User: The target is a RelE/StbE family mRNA interferase toxin: MEVRWLKRALANLEAEAEYISRDSHAAAQRVVLAIERAVQLLASHPAMGRPGRIEGTRELVVMRTPYIIPYRVREDKVEVLRVFHTEVAAKSVRQNEK

The starting antibody Fv is: VH: QVQLQESGPGLVKPSETLSLTCTVSGFPIYPLFLHWVRQAPGKGLEWLGVIGLMNTKYYNTPFTSRLTISVDTSKNQFSLKLSSVTAADTAVYYCARTFNFAFDHWGQGTLVTVSS VL: EIVLTQSPDFQSVTPKEKVTITCRASQSVDDELHWYQQKPDQSPKLLIKHASTLQSGIPSRFSGSGSGTDFTLTINSLEAEDAATYYCQQSDSEPGTFGQGTKLEIK

Structure prediction before any mutation:
């Protein structure tokens, strides 16, 4: 199954990588690679994430990082919707639930 | 902070391969979305392609058979190869970076002339 | 491919005047429309990103507006240094495309 990164997900990842790189280029690389590896598992295991807060979406928790990856399965593709830091994800969940 | 500089031969013969390098300084190349854009003399801007995160690589449709963009992270450089050039490929070639999809940093440009 | 059509192609303007340049997309690009200034023998410079956000370091006389298919770049009080060619660019879909350019001259 193909993994497709939507524009906002790439922009999220770009912003996180640039932010981390201000302190450590190596740390930014490790985080990006951890996210890439976790998302690639969705190609073979598209249902491994938990159900998302928005209907038709799921969330992949990237182990040992503070990141959550909202995604959806459409036709033959896994679409990566966002890259959220856990602080941002928690805030978004509270706002959307109310 | 991020600085981009194009380098390569200014003159290329027809049917040969145009080869350019962009050296990135002030920031590592790895997390960047990096593009080649060209401008024929007296004409507008033409996007050629991009390379970036998550194996992002796209070439503009007219160039898919002739264009190669590659990265050398150890040298903090990325490159352009355009094969089988003609006079129509004469242009100023820019390397550029996007952040949140806007081109916020540009190289100074290098003129490549395709002539016998 | 999304076609961006700018108007006018060329405009001769007097300093201190208000100048507007338009960009029309062949289909909606939401707010993914950016404006660049290019002076002779120079690289393009980002002025406005995401339709209306002024880039850091750009004078406040520049502004952008619009969404969807119709966008406007405004220079409120034109200065002599604003003589340049202006390009719009969309990033909504690949390949990203540029408008044909609008050349401003000072009279």
């Amino acid at each position: 199954m193909e993994v497709r990164w939507l524009k906002r997900a790439l922009a999220n990842l770009e912003a996180e990588a640039e932010y981390i790189s201000r302190d450590s280029h190596a740390a930014a690389q490790r985080v990006v690679l951890a996210i890439e590896r976790a998302v690639q598992l969705l190609a073979s295991h598209p249902a491994m994430g938990r159900p998302g807060r928005i209907e038709g979406t799921r969330e992949l928790v990237v182990m040992r990082t503070p990141y959550i990856i909202p995604y959806r399965v459409r036709e033959d593709k896994v679409e990566v919707l966002r890259v959220f830091h856990t602080e941002v994800a928690a805030k978004s969940v509270r706002q959307n639930e109310k | 902070q991020v600085q981009l500089q194009e380098s390569g031969p200014g003159l290329v013969k027809p049917s040969e391969t145009l080869s350019l390098t962009c050296t990135v300084s002030g920031f590592p190349i790895y997390p960047l979305f990096l593009h080649w854009v060209r401008q024929a003399p007296g004409k507008g801007l033409e996007w050629l392609g991009v390379i970036g995160l998550m194996n992002t690589k796209y070439y503009n449709t007219p160039f898919t058979s002739r264009l190669t963009i590659s990265v050398d992270t150890s040298k903090n450089q990325f490159s352009l190869k355009l094969s089988s050039v003609t006079a129509a490929d004469t242009a100023v070639y820019y390397c550029a970076r996007t952040f949140n999809f806007a081109f916020d940093h540009w190289g100074q440009g290098t003129l490549v002339t395709v002539s016998s | 491919e999304i076609v961006l059509t700018q108007s006018p192609d060329f405009q001769s303007v007097t300093p201190k005047e208000k100048v507007t340049i338009t960009c029309r997309a062949s289909q909606s690009v939401d707010d993914e429309l950016h404006w660049y200034q290019q002076k002779p023998d120079q690289s393009p410079k980002l002025l406005i990103k995401h339709a209306s956000t002024l880039q850091s370091g750009i004078p406040s006389r520049f502004s952008g507006s619009g969404s969807g298919t119709d966008f406007t770049l405004t220079i409120n009080s034109l200065e002599a240094e604003d003589a340049a060619t202006y390009y719009c660019q969309q990033s909504d879909s690949e390949p990203g495309t540029f408008g044909q350019g609008t050349k401003l001259e000072i009279k």

Where does it sit?

Reply: It covers a largely helical surface, with target K7, E14, E18 and E36 around nonpolar L10, L13 and V32, beside W5 on a strand. All structures and binding changes here are computed predictions, not laboratory measurements. HC and LC mark the antibody's heavy and light chains, each numbered sequentially; unprefixed residues are the target's.

User: What do HC P28T, HC M54F and HC T56F do together?

Reply: The modelled interaction gets much weaker. Originally, HC P28 rests on H25, HC M54 lies against W5, L10, L13 and E36, and HC T56 grazes L10. The mutant cannot be placed reliably, and no single substitution can be blamed.

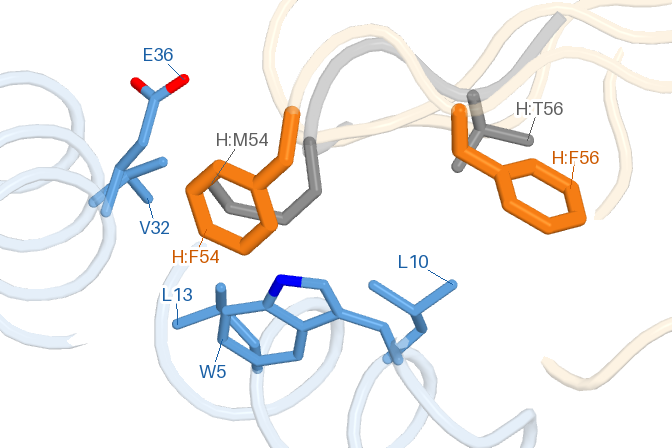
HC M54F and HC T56F, old side chains gray and new ones orange, are shown with target W5, L10, L13 and E36 in blue. Each close-up shows one of several predicted models, with close polar atoms joined by dashes; only those that persist from model to model count as bonds in the text.

User: And HC F33N, HC M54W and LC D92Q?

Reply: The predicted effect is strongly negative. In the starting design, still the incumbent, HC F33 meets L10 and E14, and LC D92 makes a backbone hydrogen bond to K7. With these and HC M54 replaced, no dependable pose emerges.

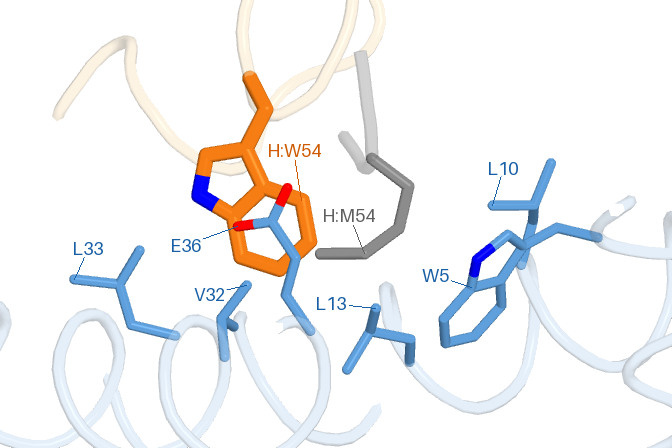
HC M54W is overlaid on the earlier pose near target W5, L10, L13 and E36.

User: What about HC Y30S, HC M54A and LC D92E?

Reply: Again the modelled interaction is far weaker. HC Y30 normally lies against Q29 and V32. Shrinking it and HC M54 may remove useful packing, but the mutant's placement is too uncertain to tell.

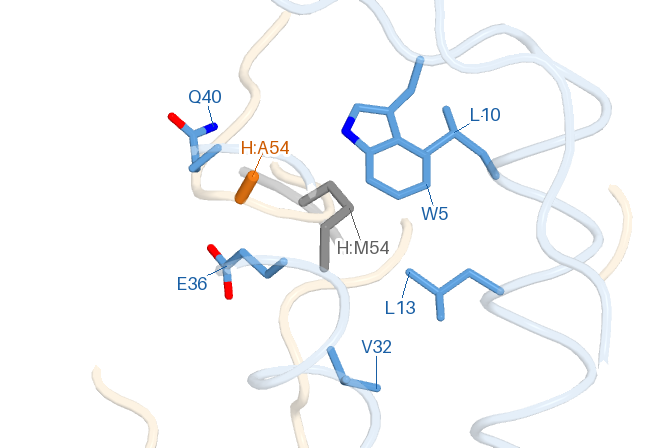
HC M54A is shown with target W5, L10, L13 and E36.

User: HC M54V alone?

Reply: The modelled interaction gets stronger, making this the incumbent. This CDR-H2 valine keeps W5 and E36, gives up L10 and L13, and adds a backbone hydrogen bond to E36. Perhaps a shorter side chain lets the loop settle closer. Elsewhere, K7 trades its bond with LC D92 for a salt bridge with LC E32.

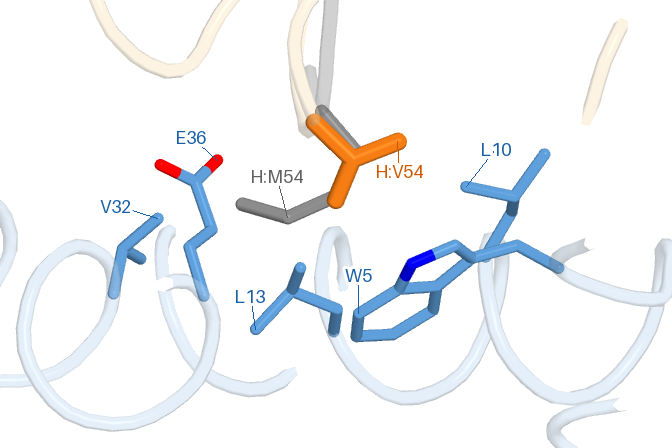
HC M54V appears beside target W5, L10, L13 and E36.

User: What does HC Y30S do on that background?

Reply: Its predicted effect is strongly negative. The CDR-H1 tyrosine covers Q29 and V32 and now hydrogen-bonds to E36. Serine is probably too short for either job, and the mutant has no reliable pose.

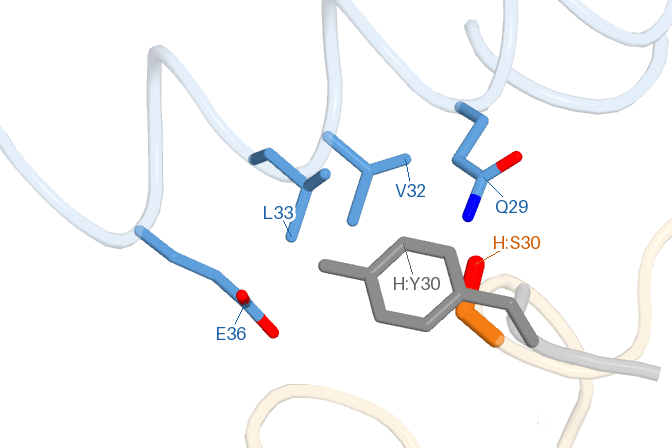
HC Y30S is shown with target Q29, V32, L33 and E36.

User: And LC E94D?

Reply: The modelled interaction weakens. Neither acid at this CDR-L3 position touches the target consistently, so the contacts leave this unexplained.

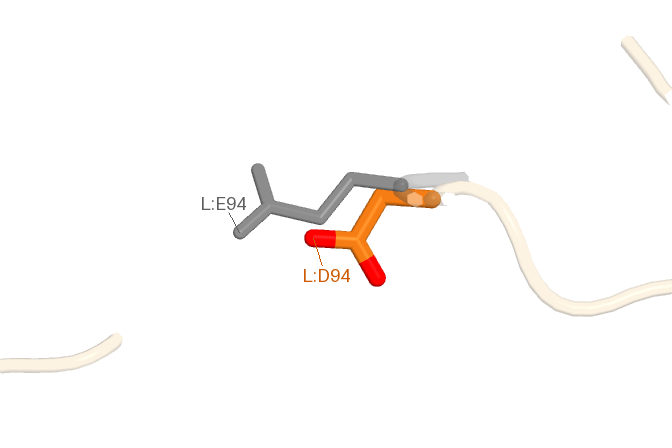
LC E94D is shown with no target residue close enough to draw.

User: How about HC Y30H?

Reply: The predicted effect is negative. Histidine retains the E36 hydrogen bond but shifts its packing from Q29 and V32 to L33 and E36. Despite new contacts nearby, the smaller, more polar ring seems to suit this helix less well.

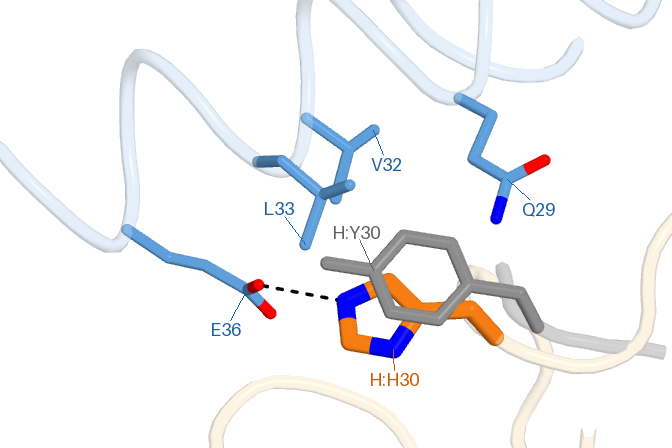
HC Y30H appears beside target Q29, V32, L33 and E36.

User: LC S91V?

Reply: This gives a weaker modelled interaction. The CDR-L3 serine makes a backbone hydrogen bond to K7, whereas valine only brushes it. The branched side chain may disturb the geometry that bond needs.

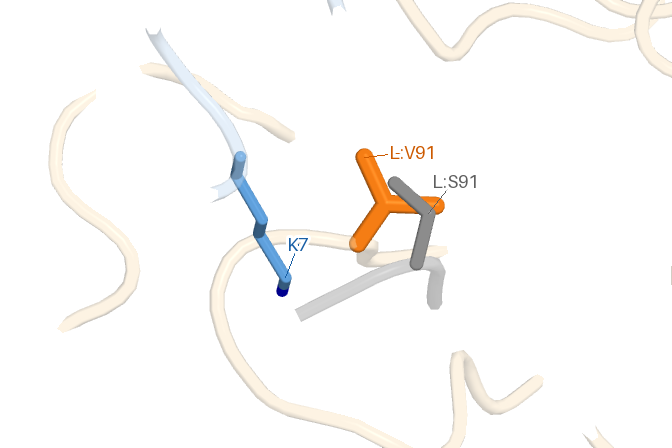
LC S91V is shown with target K7.

User: What happens with HC P31L?

Reply: The predicted effect is positive, and the substitution joins HC M54V in the incumbent. Proline only grazes A17, while leucine reaches from CDR-H1 to A28 and V32. This nonpolar packing apparently outweighs HC Y30 losing V32 and its E36 bond, and HC F27 losing H25.

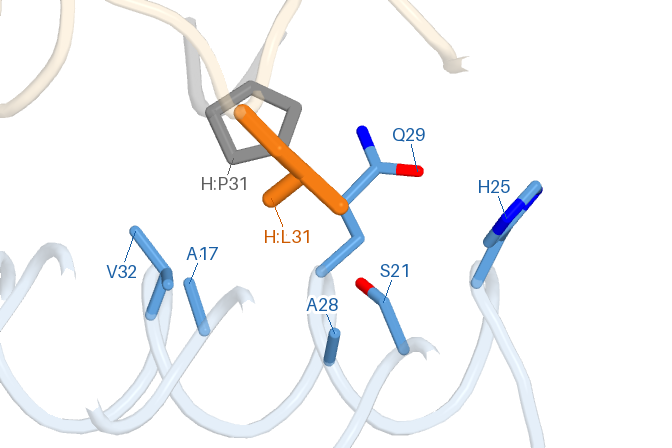
HC P31L appears with target A17, A28 and V32.

User: And HC L53Y, HC N55D and HC F101T?

Reply: The modelled interaction becomes much weaker. In the incumbent, HC L53 sits against L13 and E14, HC F101 in CDR-H3 meets K7, and HC N55 has no lasting contact. The mutant lacks a trustworthy pose, and the substitutions' effects cannot be separated.

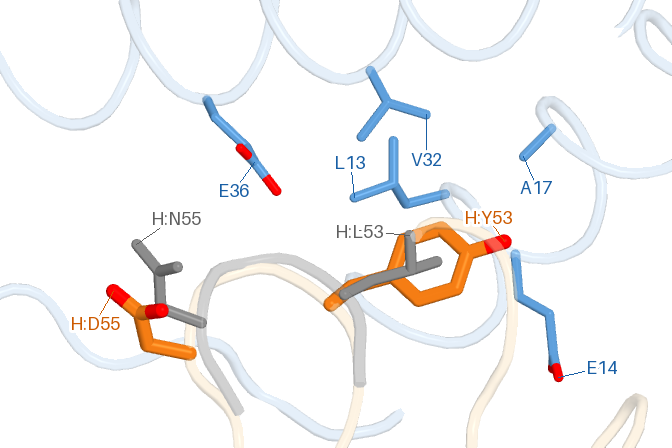
HC L53Y and HC N55D are shown with target L13, E14 and E36.

User: HC V54F?

Reply: The predicted effect is strongly negative. Phenylalanine keeps W5 and E36 and adds L13, but the backbone bond to E36 disappears. HC L53 also loses E14, and LC E32 its packing against K7. The ring plausibly crowds the site.

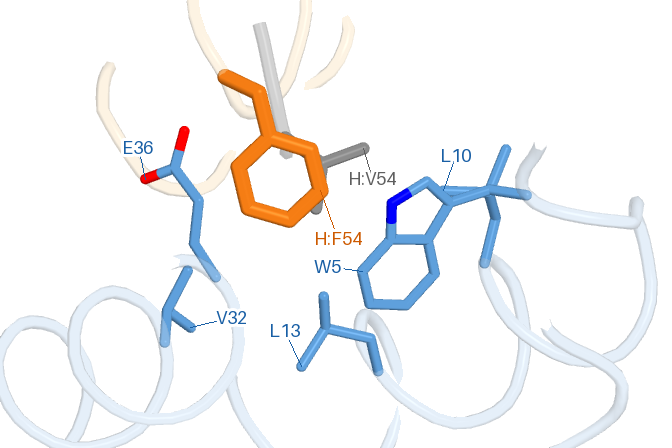
HC V54F appears beside target W5, L13 and E36.

User: What about HC T56I, LC D30S and LC Q55H?

Reply: The modelled interaction is about unchanged, so the incumbent stays. None of the original residues holds a steady contact, and of the replacements only isoleucine finds one, with L10. HC N55 gains a hydrogen bond to E36 as HC V54 loses its own, and some packing on E14 and K7 goes. Gains and losses may cancel.

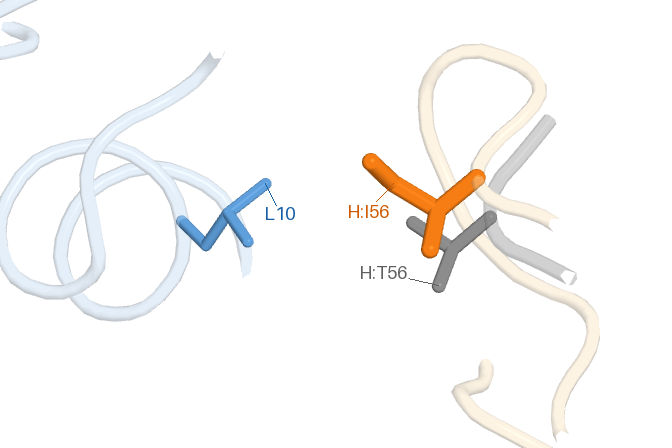
HC T56I is shown with target L10.

User: HC F33I?

Reply: The modelled interaction weakens sharply. Both side chains touch E14 from CDR-H1, but contacts shift elsewhere: HC Y30 exchanges Q29 for V32 and an E36 bond, HC V54 loses its E36 bond, and LC E32 stops packing against K7. These mixed changes do not clearly explain so large a drop.

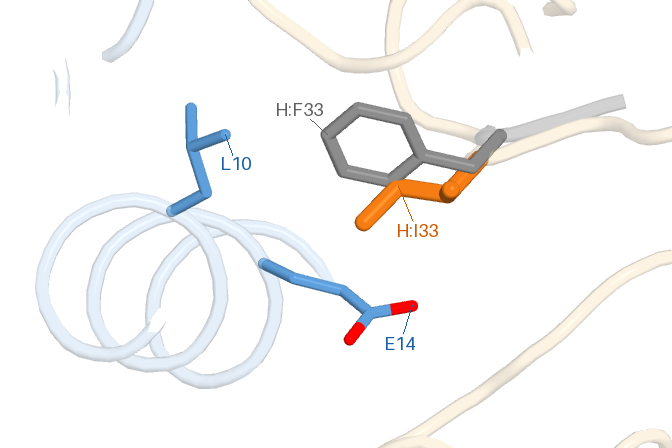
HC F33I appears with target L10 and E14.

User: And HC V54L?

Reply: Here the predicted effect is negative. Leucine keeps W5 and E36 and adds L13, and HC R97 gains a salt bridge with E18. Yet the backbone bond to E36 is missing, as with methionine and phenylalanine, suggesting that extra bulk seats the loop less well.

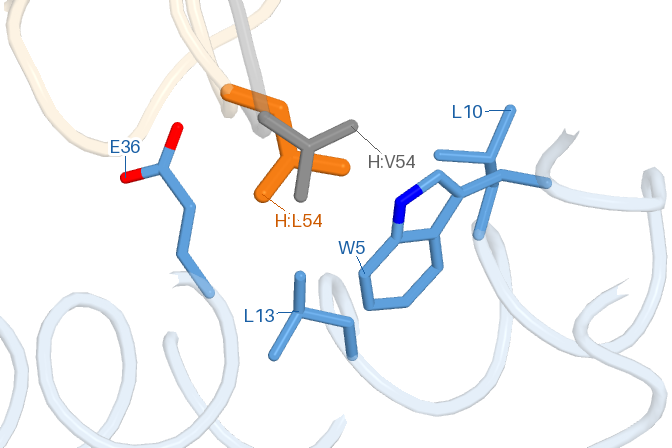
HC V54L is shown with target W5, L10, L13 and E36.

User: HC L53H?

Reply: A much weaker modelled interaction results. Histidine keeps L13 but loses E14, while HC F99 loses A15 and LC E32 its packing against K7. A polar ring probably fits this partly nonpolar patch poorly.

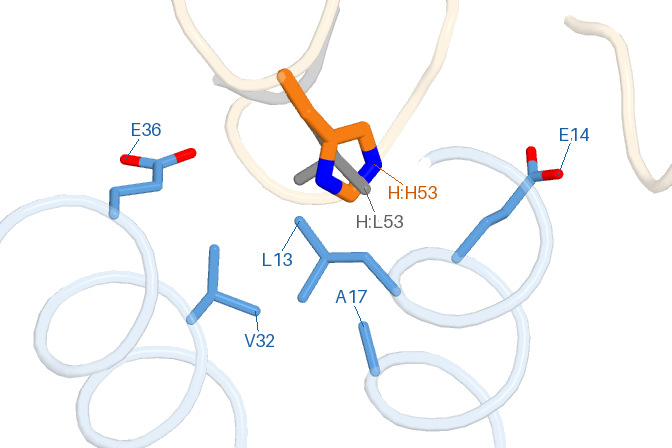
HC L53H appears beside target L13, E14 and V32.

User: What does HC L31D do?

Reply: Its predicted effect is strongly negative. Leucine covers A28 and V32, where burying a charge would likely be costly. The aspartate mutant yields no credible pose to inspect.

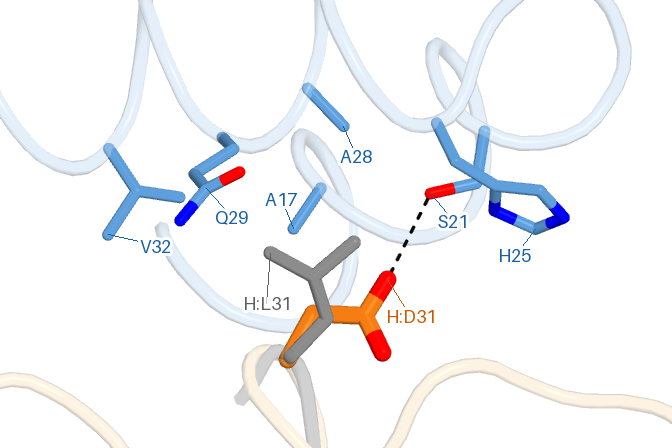
HC L31D is shown with target A28, Q29 and V32.

User: And HC F33T, HC G52R and HC V54A?

Reply: The modelled interaction gets stronger, and this mutant becomes the incumbent. HC T33 replaces packing against E14 with a hydrogen bond, a natural pairing of hydroxyl and carboxylate. HC R52 reaches L10, where glycine has no steady contact. HC A54 keeps W5 and E36 without the backbone bond, so that bond appears dispensable. CDR-H1 also gains packing on H25, Q29 and V32. No one substitution can take the credit.

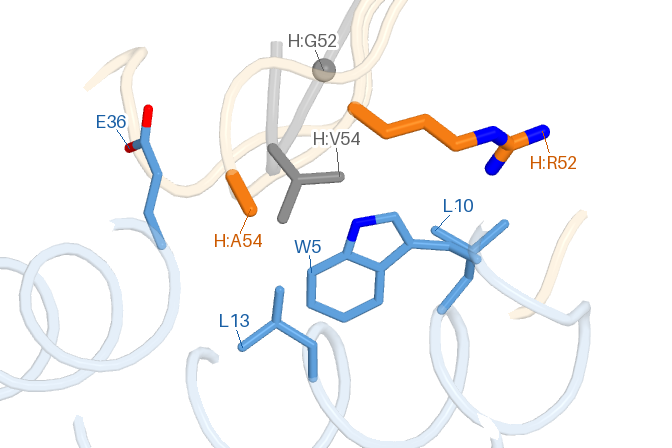
HC V54A and HC G52R appear with target W5, L10, L13 and E36.

User: Which design is best overall?

Reply: That one, with a confidently predicted interface and a modelled interaction far stronger than at the start. It carries HC P31L, HC F33T, HC G52R and HC M54A: VH: QVQLQESGPGLVKPSETLSLTCTVSGFPIYLLTLHWVRQAPGKGLEWLGVIRLANTKYYNTPFTSRLTISVDTSKNQFSLKLSSVTAADTAVYYCARTFNFAFDHWGQGTLVTVSS VL: EIVLTQSPDFQSVTPKEKVTITCRASQSVDDELHWYQQKPDQSPKLLIKHASTLQSGIPSRFSGSGSGTDFTLTINSLEAEDAATYYCQQSDSEPGTFGQGTKLEIK

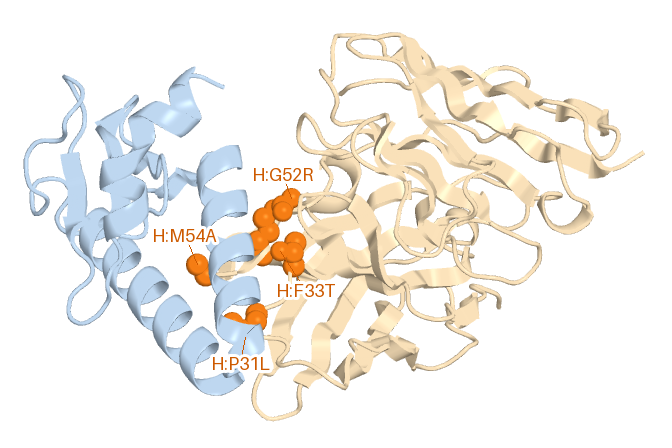
The whole complex shows the target pale blue, the binder pale orange and side chains differing from the start as orange spheres.

User: What does this target want from a binder?

Reply: The predictions favor tyrosine at HC 30, spanning Q29, V32 and L33 and bonding to E36, with nonpolar leucines at HC 31 against A28 and V32 and at HC 53 against L13 and E14. They prefer a small residue at HC 54, beside W5 and E36: valine, or alanine when accompanied by HC T33 bonding to E14 and HC R52 covering L10. In the best model, HC F99 and HC N100 also engage E14, while HC F101, the acidic LC E32 and the backbone of LC S91 hold K7.

They disfavor bulk at HC 54, serine or histidine at HC 30, aspartate at HC 31 or LC 94, histidine at HC 53, isoleucine at HC 33 and valine at LC 91.